# Antibody Fv mutants against the nonstructural protein of Dulem virus 197

The target was the nonstructural protein of Dulem virus 197, or possibly one domain of it.

Target sequence: MTIFAIYDLKAKKFVSYYVVDNTADFIRSIVSLVNSGKEENNLVKYSDEFELYKIGVIDSIDGSISALHELVGLLSDFRGAVAHV

Starting Fv, numbered sequentially along each chain: VH: QVQLQQSGAELVRPGTSVKMSCKAAGYSLTGYEIGWIKQRPGHGLEWIGDIDIRSGKTNYNEKFKVKATLTADTSSVTAYMQLSSLTSEDSAIYYCTRSLAIGFAYWGQGTLVTVSA VL: DIVMTQSPSSLAMSVGQKVTLSCKSSQSVYSPQEQINYLAWYQQKPGQSPKMLVYFANFQNSGVPDRFIGSGSGTDFTLTISSVQAEDLADYFCQQNLNGRSTFGAGTKLELK

All structures and effects described here were computed, and none was measured by experiment.

## Light-chain I36Y

With I36Y in CDR-L1, the mutant ranked far worse than the starting design, which remained the reference. Light-chain Ile36 had rested against Thr23 and Ala24 in a target helix. With tyrosine there, the model could not place the antibody reliably, so there were no new contacts to inspect. The ring may have been too bulky for a position so close to the helix.

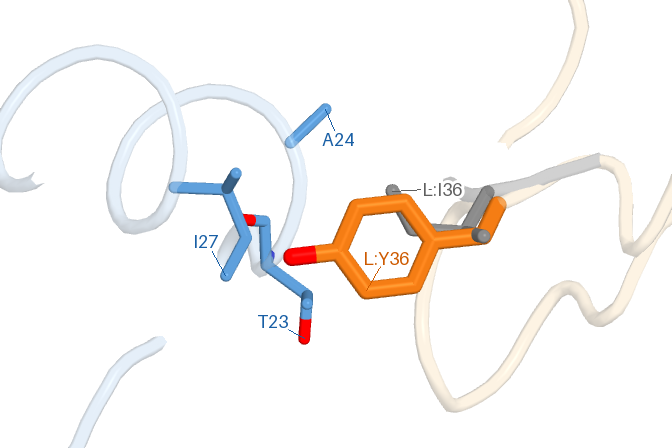
Light-chain I36Y laid onto the earlier pose beside target Thr23, Ala24 and Ile27, with the old side chain gray, the new one orange and target residues blue. Dashes in these pictures mark polar contacts in a single prediction; the text goes by what most predictions agree on, which may be fewer bonds.

## Heavy-chain L29I

Predicted binding was stronger with L29I in CDR-H1, and this mutant became the reference. Heavy-chain Leu29 had only grazed target Leu9, and the isoleucine made no consistent contact. Nearby, the backbone of heavy-chain Gly31 gained a hydrogen bond to target Tyr53, while heavy-chain Leu100 lost touch with target Gly73. The benefit was probably indirect, with the β-branched side chain altering how the loop sat.

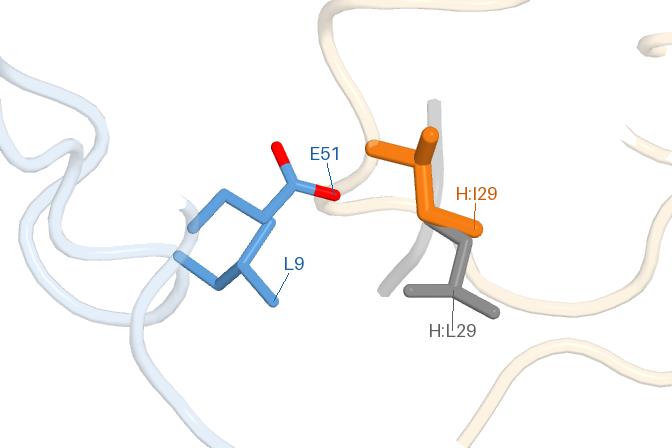
Heavy-chain L29I, shown with target Leu9 and Glu51.

## Light-chain I36V

The I36V mutant scored above the reference and replaced it. Where isoleucine had touched target Thr23 and Ala24, valine touched only Ala24. Light-chain Glu34 also stopped leaning on Thr23, but light-chain Phe59 reached Ala24. New hydrogen bonds joined heavy-chain Thr30 to target Glu51 and light-chain Ser62 to the backbone of target Ser76. Trimming one carbon while staying nonpolar may have let the whole Fv settle more comfortably.

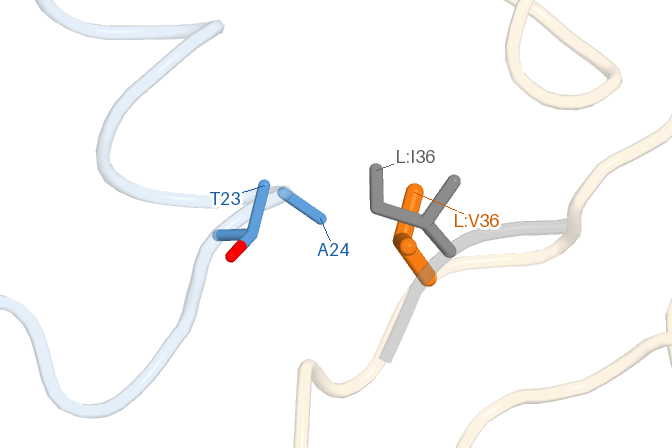
Light-chain I36V, shown with target Thr23 and Ala24.

## Light-chain Y38R

Y38R in CDR-L1 was predicted to weaken binding greatly and was not kept. Light-chain Tyr38 had hydrogen-bonded to target Lys54. The arginine formed a salt bridge with target Glu70, but it also put a positive charge beside that lysine. Light-chain Glu34 ended up near the like-charged Glu70, and heavy-chain Thr30 lost its contacts with target Tyr7 and Glu51. The new salt bridge apparently could not pay for the lost hydrogen bond and the repulsions.

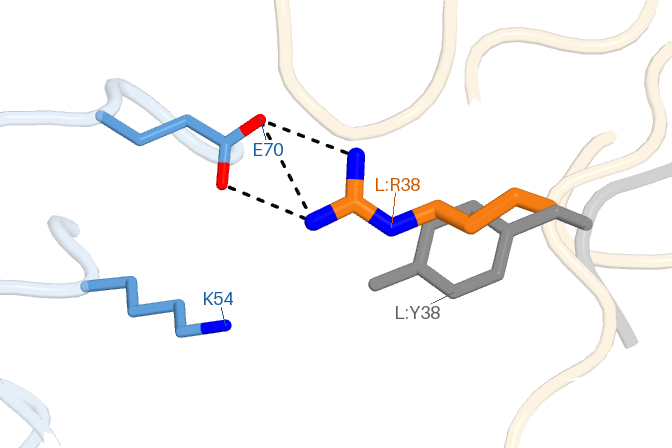
Light-chain Y38R, shown with target Lys54 and Glu70.

## Light-chain V36F, Y55K, N58V and S62N

Together, V36F, Y55K, N58V and S62N ranked worse than the reference, and none was retained. Phe36 covered more of the target helix than valine had, touching Thr23, Ala24 and Ile27. Lys55 kept the tyrosine's contact with target Phe78 and added a hydrogen bond to the Asp77 backbone. Asn62 kept the serine's contacts and also reached target Arg79.

Against those gains, Val58 traded the asparagine's hydrogen bonds with target Ala83 for contact with Val85. Light-chain Phe59 left target Ala24 and Val82, and heavy-chain Thr30 lost its bond to target Glu51. Extra contacts did not ensure a better design, though no single swap could be blamed.

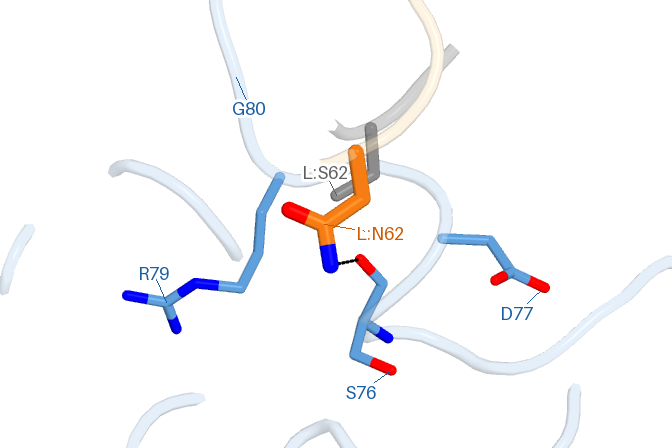
Light-chain S62N, shown with target Ser76, Asp77, Arg79 and Gly80.

## Heavy-chain G31N

G31N in CDR-H1 left predicted binding about the same, so the reference stood. The glycine had used its backbone to hydrogen-bond with target Tyr53. Asparagine instead lay against Tyr53 and His69 and bonded to the His69 backbone, while light-chain Val36 slipped off target Ala24. These gains and losses seem to have cancelled.

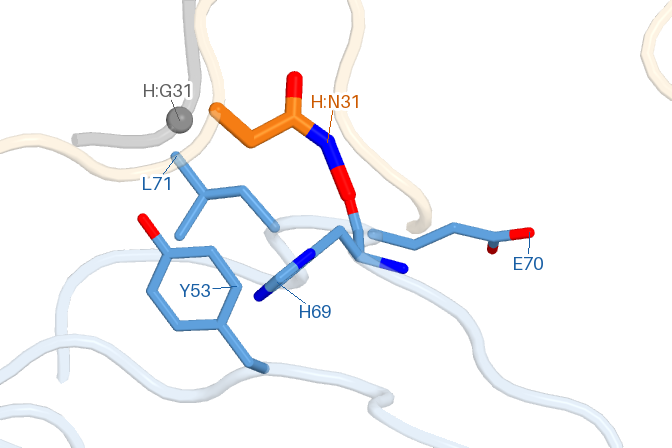
Heavy-chain G31N, shown with target Tyr53, His69, Glu70 and Leu71.

## Heavy-chain R98N and Y106F

The mutant carrying R98N and Y106F in CDR-H3 was far less likely to bind, by the model, and was set aside. Heavy-chain Arg98 had formed a salt bridge with target Glu51, and Tyr106 had hydrogen-bonded to target Asp77. The swaps removed both the charge and the hydroxyl, and no dependable structure of the complex emerged. This pair alone could not show which loss mattered.

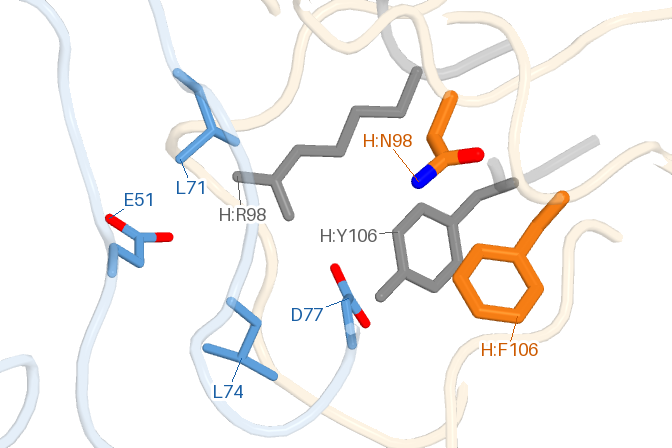
Heavy-chain R98N and Y106F, shown with target Glu51, Leu71, Leu74 and Asp77.

## Heavy-chain L100M and light-chain F59S

Combining L100M with F59S scored far below the reference, which was unchanged. Heavy-chain Leu100 had sat against target Leu71. Light-chain Phe59, in CDR-L2, had spread across target Ala24, Ile27, Arg28, Val31 and Val82. The mutant's position on the target was uncertain. A small polar serine could hardly cover that largely nonpolar patch, making it the likelier cause, but the methionine may have contributed.

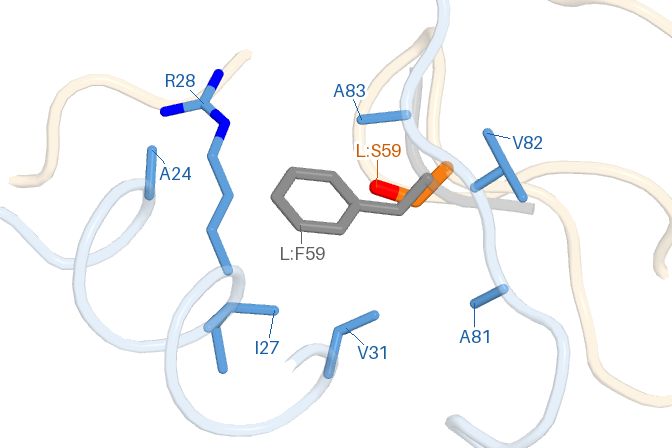
Light-chain F59S, shown with target Ala24, Ile27, Arg28, Val31, Ala81, Val82 and Ala83.

## Light-chain Q60L

Predicted binding was weaker with Q60L in CDR-L2, and the reference kept its glutamine. Light-chain Gln60 had lain along target Gly80 and Ala81, with a main-chain hydrogen bond to Ala81. Leucine paired with Val82 instead. Light-chain Asn58 likewise moved from target Ala83 to His84, and light-chain Phe59 lost Val82. The target's C-terminal tail seemed to have slid by one residue, so the cost may have reflected that rearrangement more than any dislike of leucine.

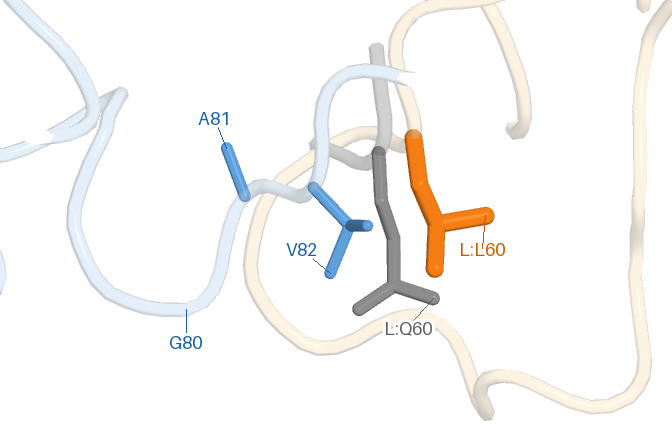
Light-chain Q60L, shown with target Gly80, Ala81 and Val82.

## Heavy-chain S28V and T30M, light-chain F59T and Q60V

The combination of S28V, T30M, F59T and Q60V ranked far worse and was discarded. In the reference, heavy-chain Ser28 touched target Leu9, and Thr30 touched target Tyr7 while hydrogen-bonding to Glu51 and Tyr53. Light-chain Phe59 covered the helical patch, and Gln60 held the target's tail. The model found no convincing arrangement for the mutant. Losing the Thr30 hydroxyl or the Phe59 ring could each have been costly, but their effects could not be separated.

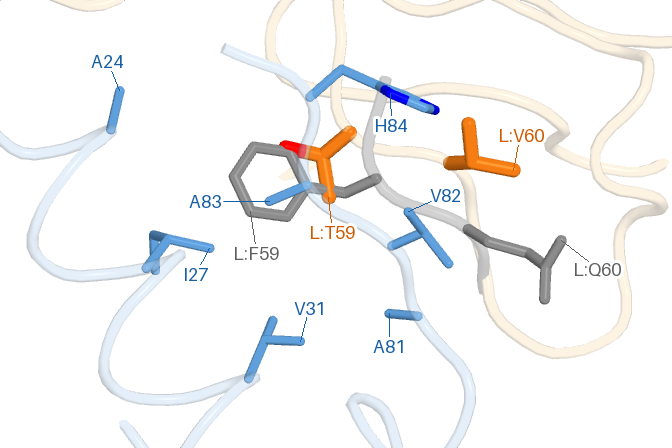
Light-chain F59T and Q60V, shown with target Ala24, Ile27, Val31, Ala81, Val82, Ala83 and His84.

## Heavy-chain Y27W and light-chain F59K

Y27W with F59K was predicted to weaken binding sharply, so neither went forward. Heavy-chain Tyr27 had touched target Leu9 and Glu49 and hydrogen-bonded to the backbone of Asp48 and Glu49. Tryptophan lacked its hydroxyl, and lysine brought a positive charge to the nonpolar patch beside target Arg28. Again the docking was unreliable. Every replacement of light-chain Phe59 had gone this way, which suggested that the ring mattered, although it was never changed alone.

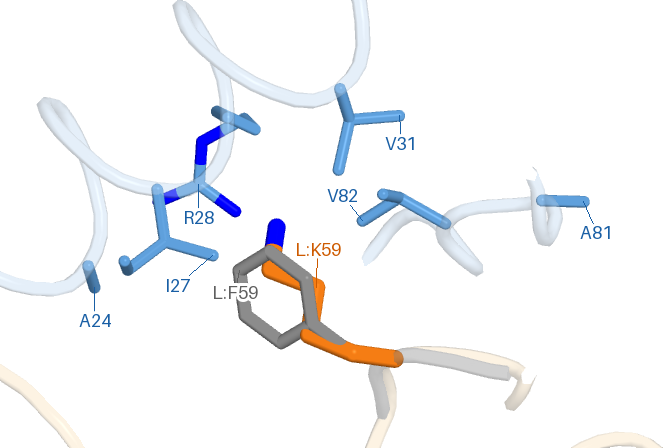
Light-chain F59K laid onto the earlier pose, with target Ala24, Ile27, Arg28, Val31, Ala81 and Val82.

## Heavy-chain R98F and I102R

With R98F and I102R in CDR-H3, the mutant was more likely to bind, by the model, and became the reference. Phe98 gave up the salt bridge with target Glu51 and found no lasting partner. Heavy-chain Ile102 had only brushed target Val72 and Phe78, whereas Arg102 hydrogen-bonded to the Val72 backbone and formed a salt bridge with Asp77. Heavy-chain Tyr27 moved onto target Leu71, Gly73 and Leu74, while Thr30 lost contacts with target Tyr7 and Glu51.

A positive charge plausibly served better beside Asp77, though neither swap was tested alone. The Arg98 salt bridge was evidently dispensable in this setting.

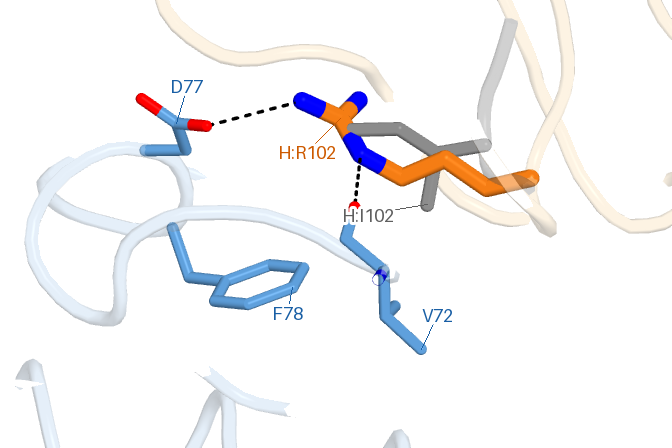
Heavy-chain I102R, shown with target Val72, Asp77 and Phe78.

## Heavy-chain G31N with Phe98 and Arg102 in place

On this background, G31N scored below the reference and was not adopted. Asparagine again replaced the glycine's backbone hydrogen bond to target Tyr53 with simple contact, but this time it made no bond to His69. Heavy-chain Ser28 also lost hydrogen bonds to target Glu51 and Tyr53. The swap that had been neutral before apparently now disturbed the loop without compensation.

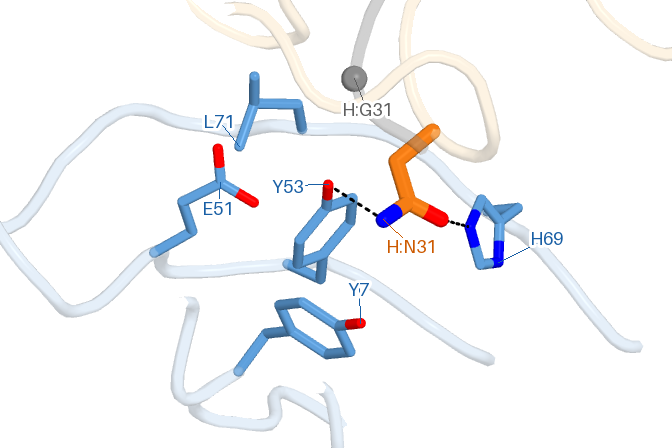
Heavy-chain G31N, shown with target Tyr7, Glu51, Tyr53, His69 and Leu71.

## Heavy-chain Y27E and S28T, light-chain N58Q and Q60L

Y27E, S28T, N58Q and Q60L together were predicted to strengthen binding, and all four entered the reference. Heavy-chain Tyr27 had contacted target Leu71, Gly73, Leu74 and Asp77, and Ser28 had bonded to target Glu51 and Tyr53. Light-chain Asn58 and Gln60 had bonded to His84 and Val82 in the target's tail. The replacements kept none of this, and only Gln58 faintly touched the target, at Arg28.

Instead, heavy-chain Ile29 met target Leu71, and Thr30 regained Tyr7 and made a backbone hydrogen bond to Glu51, giving up one to His69. CDR-H1 may have reseated more favorably, but the contacts explained the gain only in part. Q60L, unfavorable alone on an earlier background, could not be credited individually.

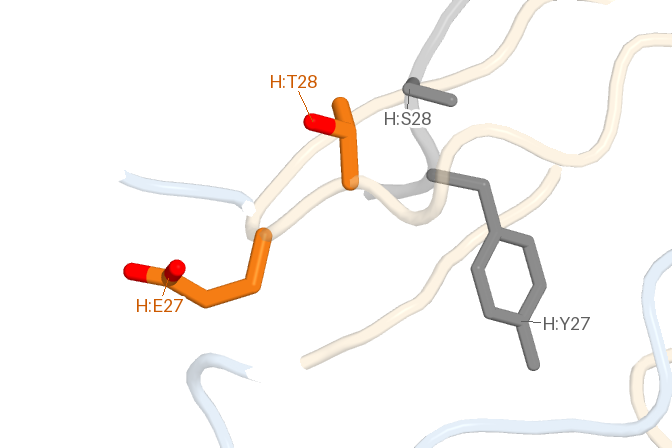
Heavy-chain Y27E and S28T, with the old binder laid onto the new pose and no target residue near enough to draw.

## Light-chain Y55I

The framework swap Y55I made predicted binding much weaker, so the tyrosine stayed. Light-chain Tyr55 had rested against target Phe78, and isoleucine did not maintain that contact. Heavy-chain Thr30 also lost its backbone hydrogen bond to target Tyr53, while light-chain Leu60 picked up target His84. Reach probably mattered, since the long lysine tried earlier had still touched Phe78.

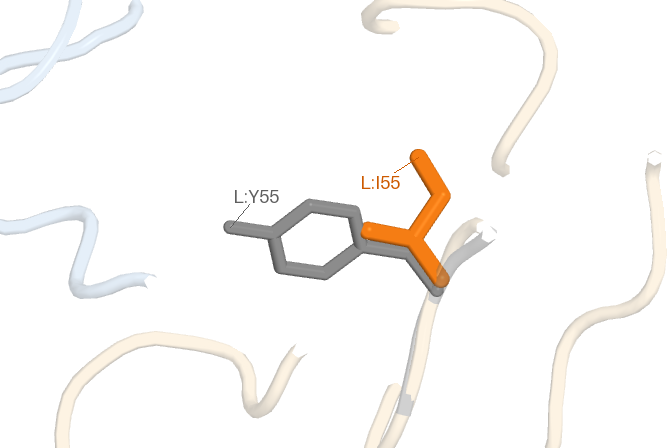
Light-chain Y55I, with the old binder laid onto the new pose and no target residue near enough to draw.

## Light-chain V36D

V36D ranked far worse than the reference and was dropped. Valine had by now been touching both target Thr23 and Ala24, and aspartate kept only Thr23. Neighboring light-chain Gln35 lost its main-chain hydrogen bond with Ala24. New bonds from light-chain Gln33 to target Met1 and from Gln58 to target Arg28 did not compensate. Small size was not enough here, presumably because a carboxylate is costly to shield from water against an alanine.

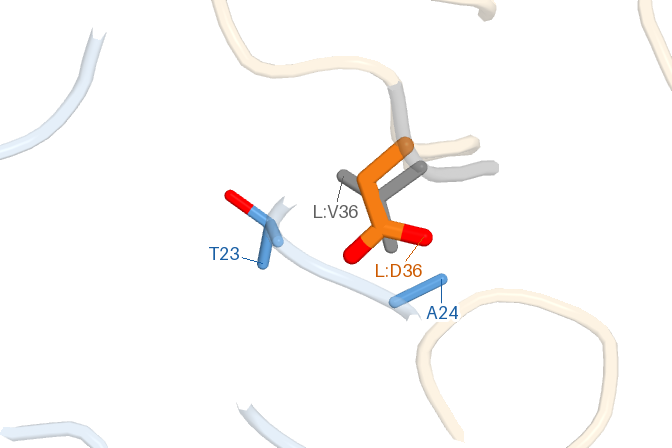
Light-chain V36D, shown with target Thr23 and Ala24.

## Heavy-chain Y106N

By the model, the Y106N mutant was much less likely to bind, and the reference held. Heavy-chain Tyr106 had hydrogen-bonded to target Asp77, which the shorter asparagine apparently could not reach. Heavy-chain Arg102 lost its close packing against Asp77, and heavy-chain Ile29 and Thr30 lost contacts with target Leu71 and Tyr53, respectively. In hindsight, the missing hydroxyl may also have hurt the earlier mutant containing Y106F.

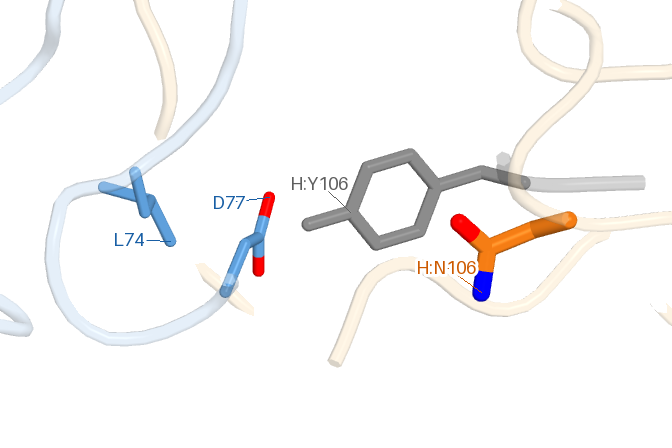
Heavy-chain Y106N, shown with target Leu74 and Asp77.

## Light-chain S62T

S62T in CDR-L2 scored level with the reference, so serine was retained. Both residues lay against target Asp77 and shared a main-chain hydrogen bond with it. Threonine added a bond to the backbone of target Arg79 without evident benefit, perhaps because that bond merely replaced one with water.

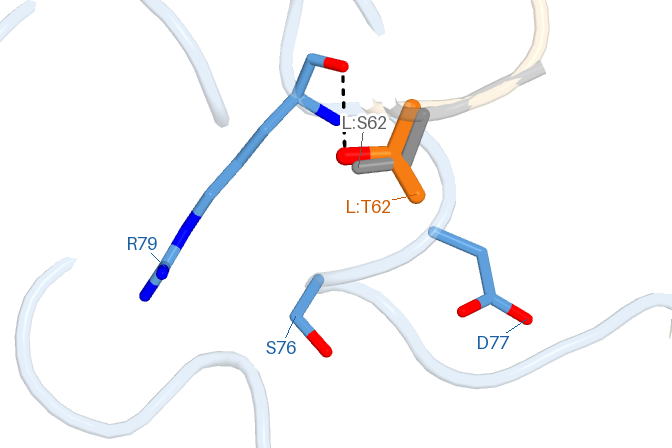
Light-chain S62T, shown with target Ser76, Asp77 and Arg79.

## The best design and what this target wants

The best design carried heavy-chain Y27E, S28T, L29I, R98F and I102R with light-chain I36V, N58Q and Q60L. It ranked far better than the start, and its interface was predicted with confidence.

Final sequence: VH: QVQLQQSGAELVRPGTSVKMSCKAAGETITGYEIGWIKQRPGHGLEWIGDIDIRSGKTNYNEKFKVKATLTADTSSVTAYMQLSSLTSEDSAIYYCTFSLARGFAYWGQGTLVTVSA VL: DIVMTQSPSSLAMSVGQKVTLSCKSSQSVYSPQEQVNYLAWYQQKPGQSPKMLVYFAQFLNSGVPDRFIGSGSGTDFTLTISSVQAEDLADYFCQQNLNGRSTFGAGTKLELK

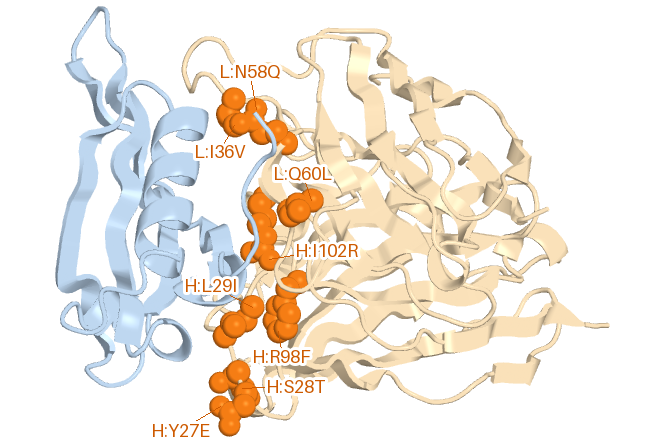
The whole final complex, with the target pale blue, the binder pale orange and side chains that differ from the start as orange spheres.

On the heavy chain, the predictions favored engaging target Asp77 with a positive charge at 102 and a long hydrogen-bond donor, tyrosine, at 106. Ile29, Leu100 and Ala101 gave nonpolar cover to the target strand from Leu71 to Leu74. Thr30 supplied a small hydroxyl side chain for target Glu51 and Tyr53, and asparagine offered no advantage over glycine at 31.

On the light chain, they favored a small nonpolar residue at 36 against target Thr23 and Ala24, with aromatic rings at 56 and 59 over the helix around Ile27. Tyr55 provided the reach to target Phe78. Target Lys54 was best met by acidic Glu34 and the hydroxyl of Tyr38, while Gln35 hydrogen-bonded around target Asn22. Either serine or threonine served at 62.

The predictions argued against bulk or negative charge at light-chain 36, positive charge beside target Lys54, and shortening light-chain Tyr55 or heavy-chain Tyr106. Less directly, they argued against giving up light-chain Phe59. Contacts with the target's C-terminal tail shifted readily, and the best design did without them.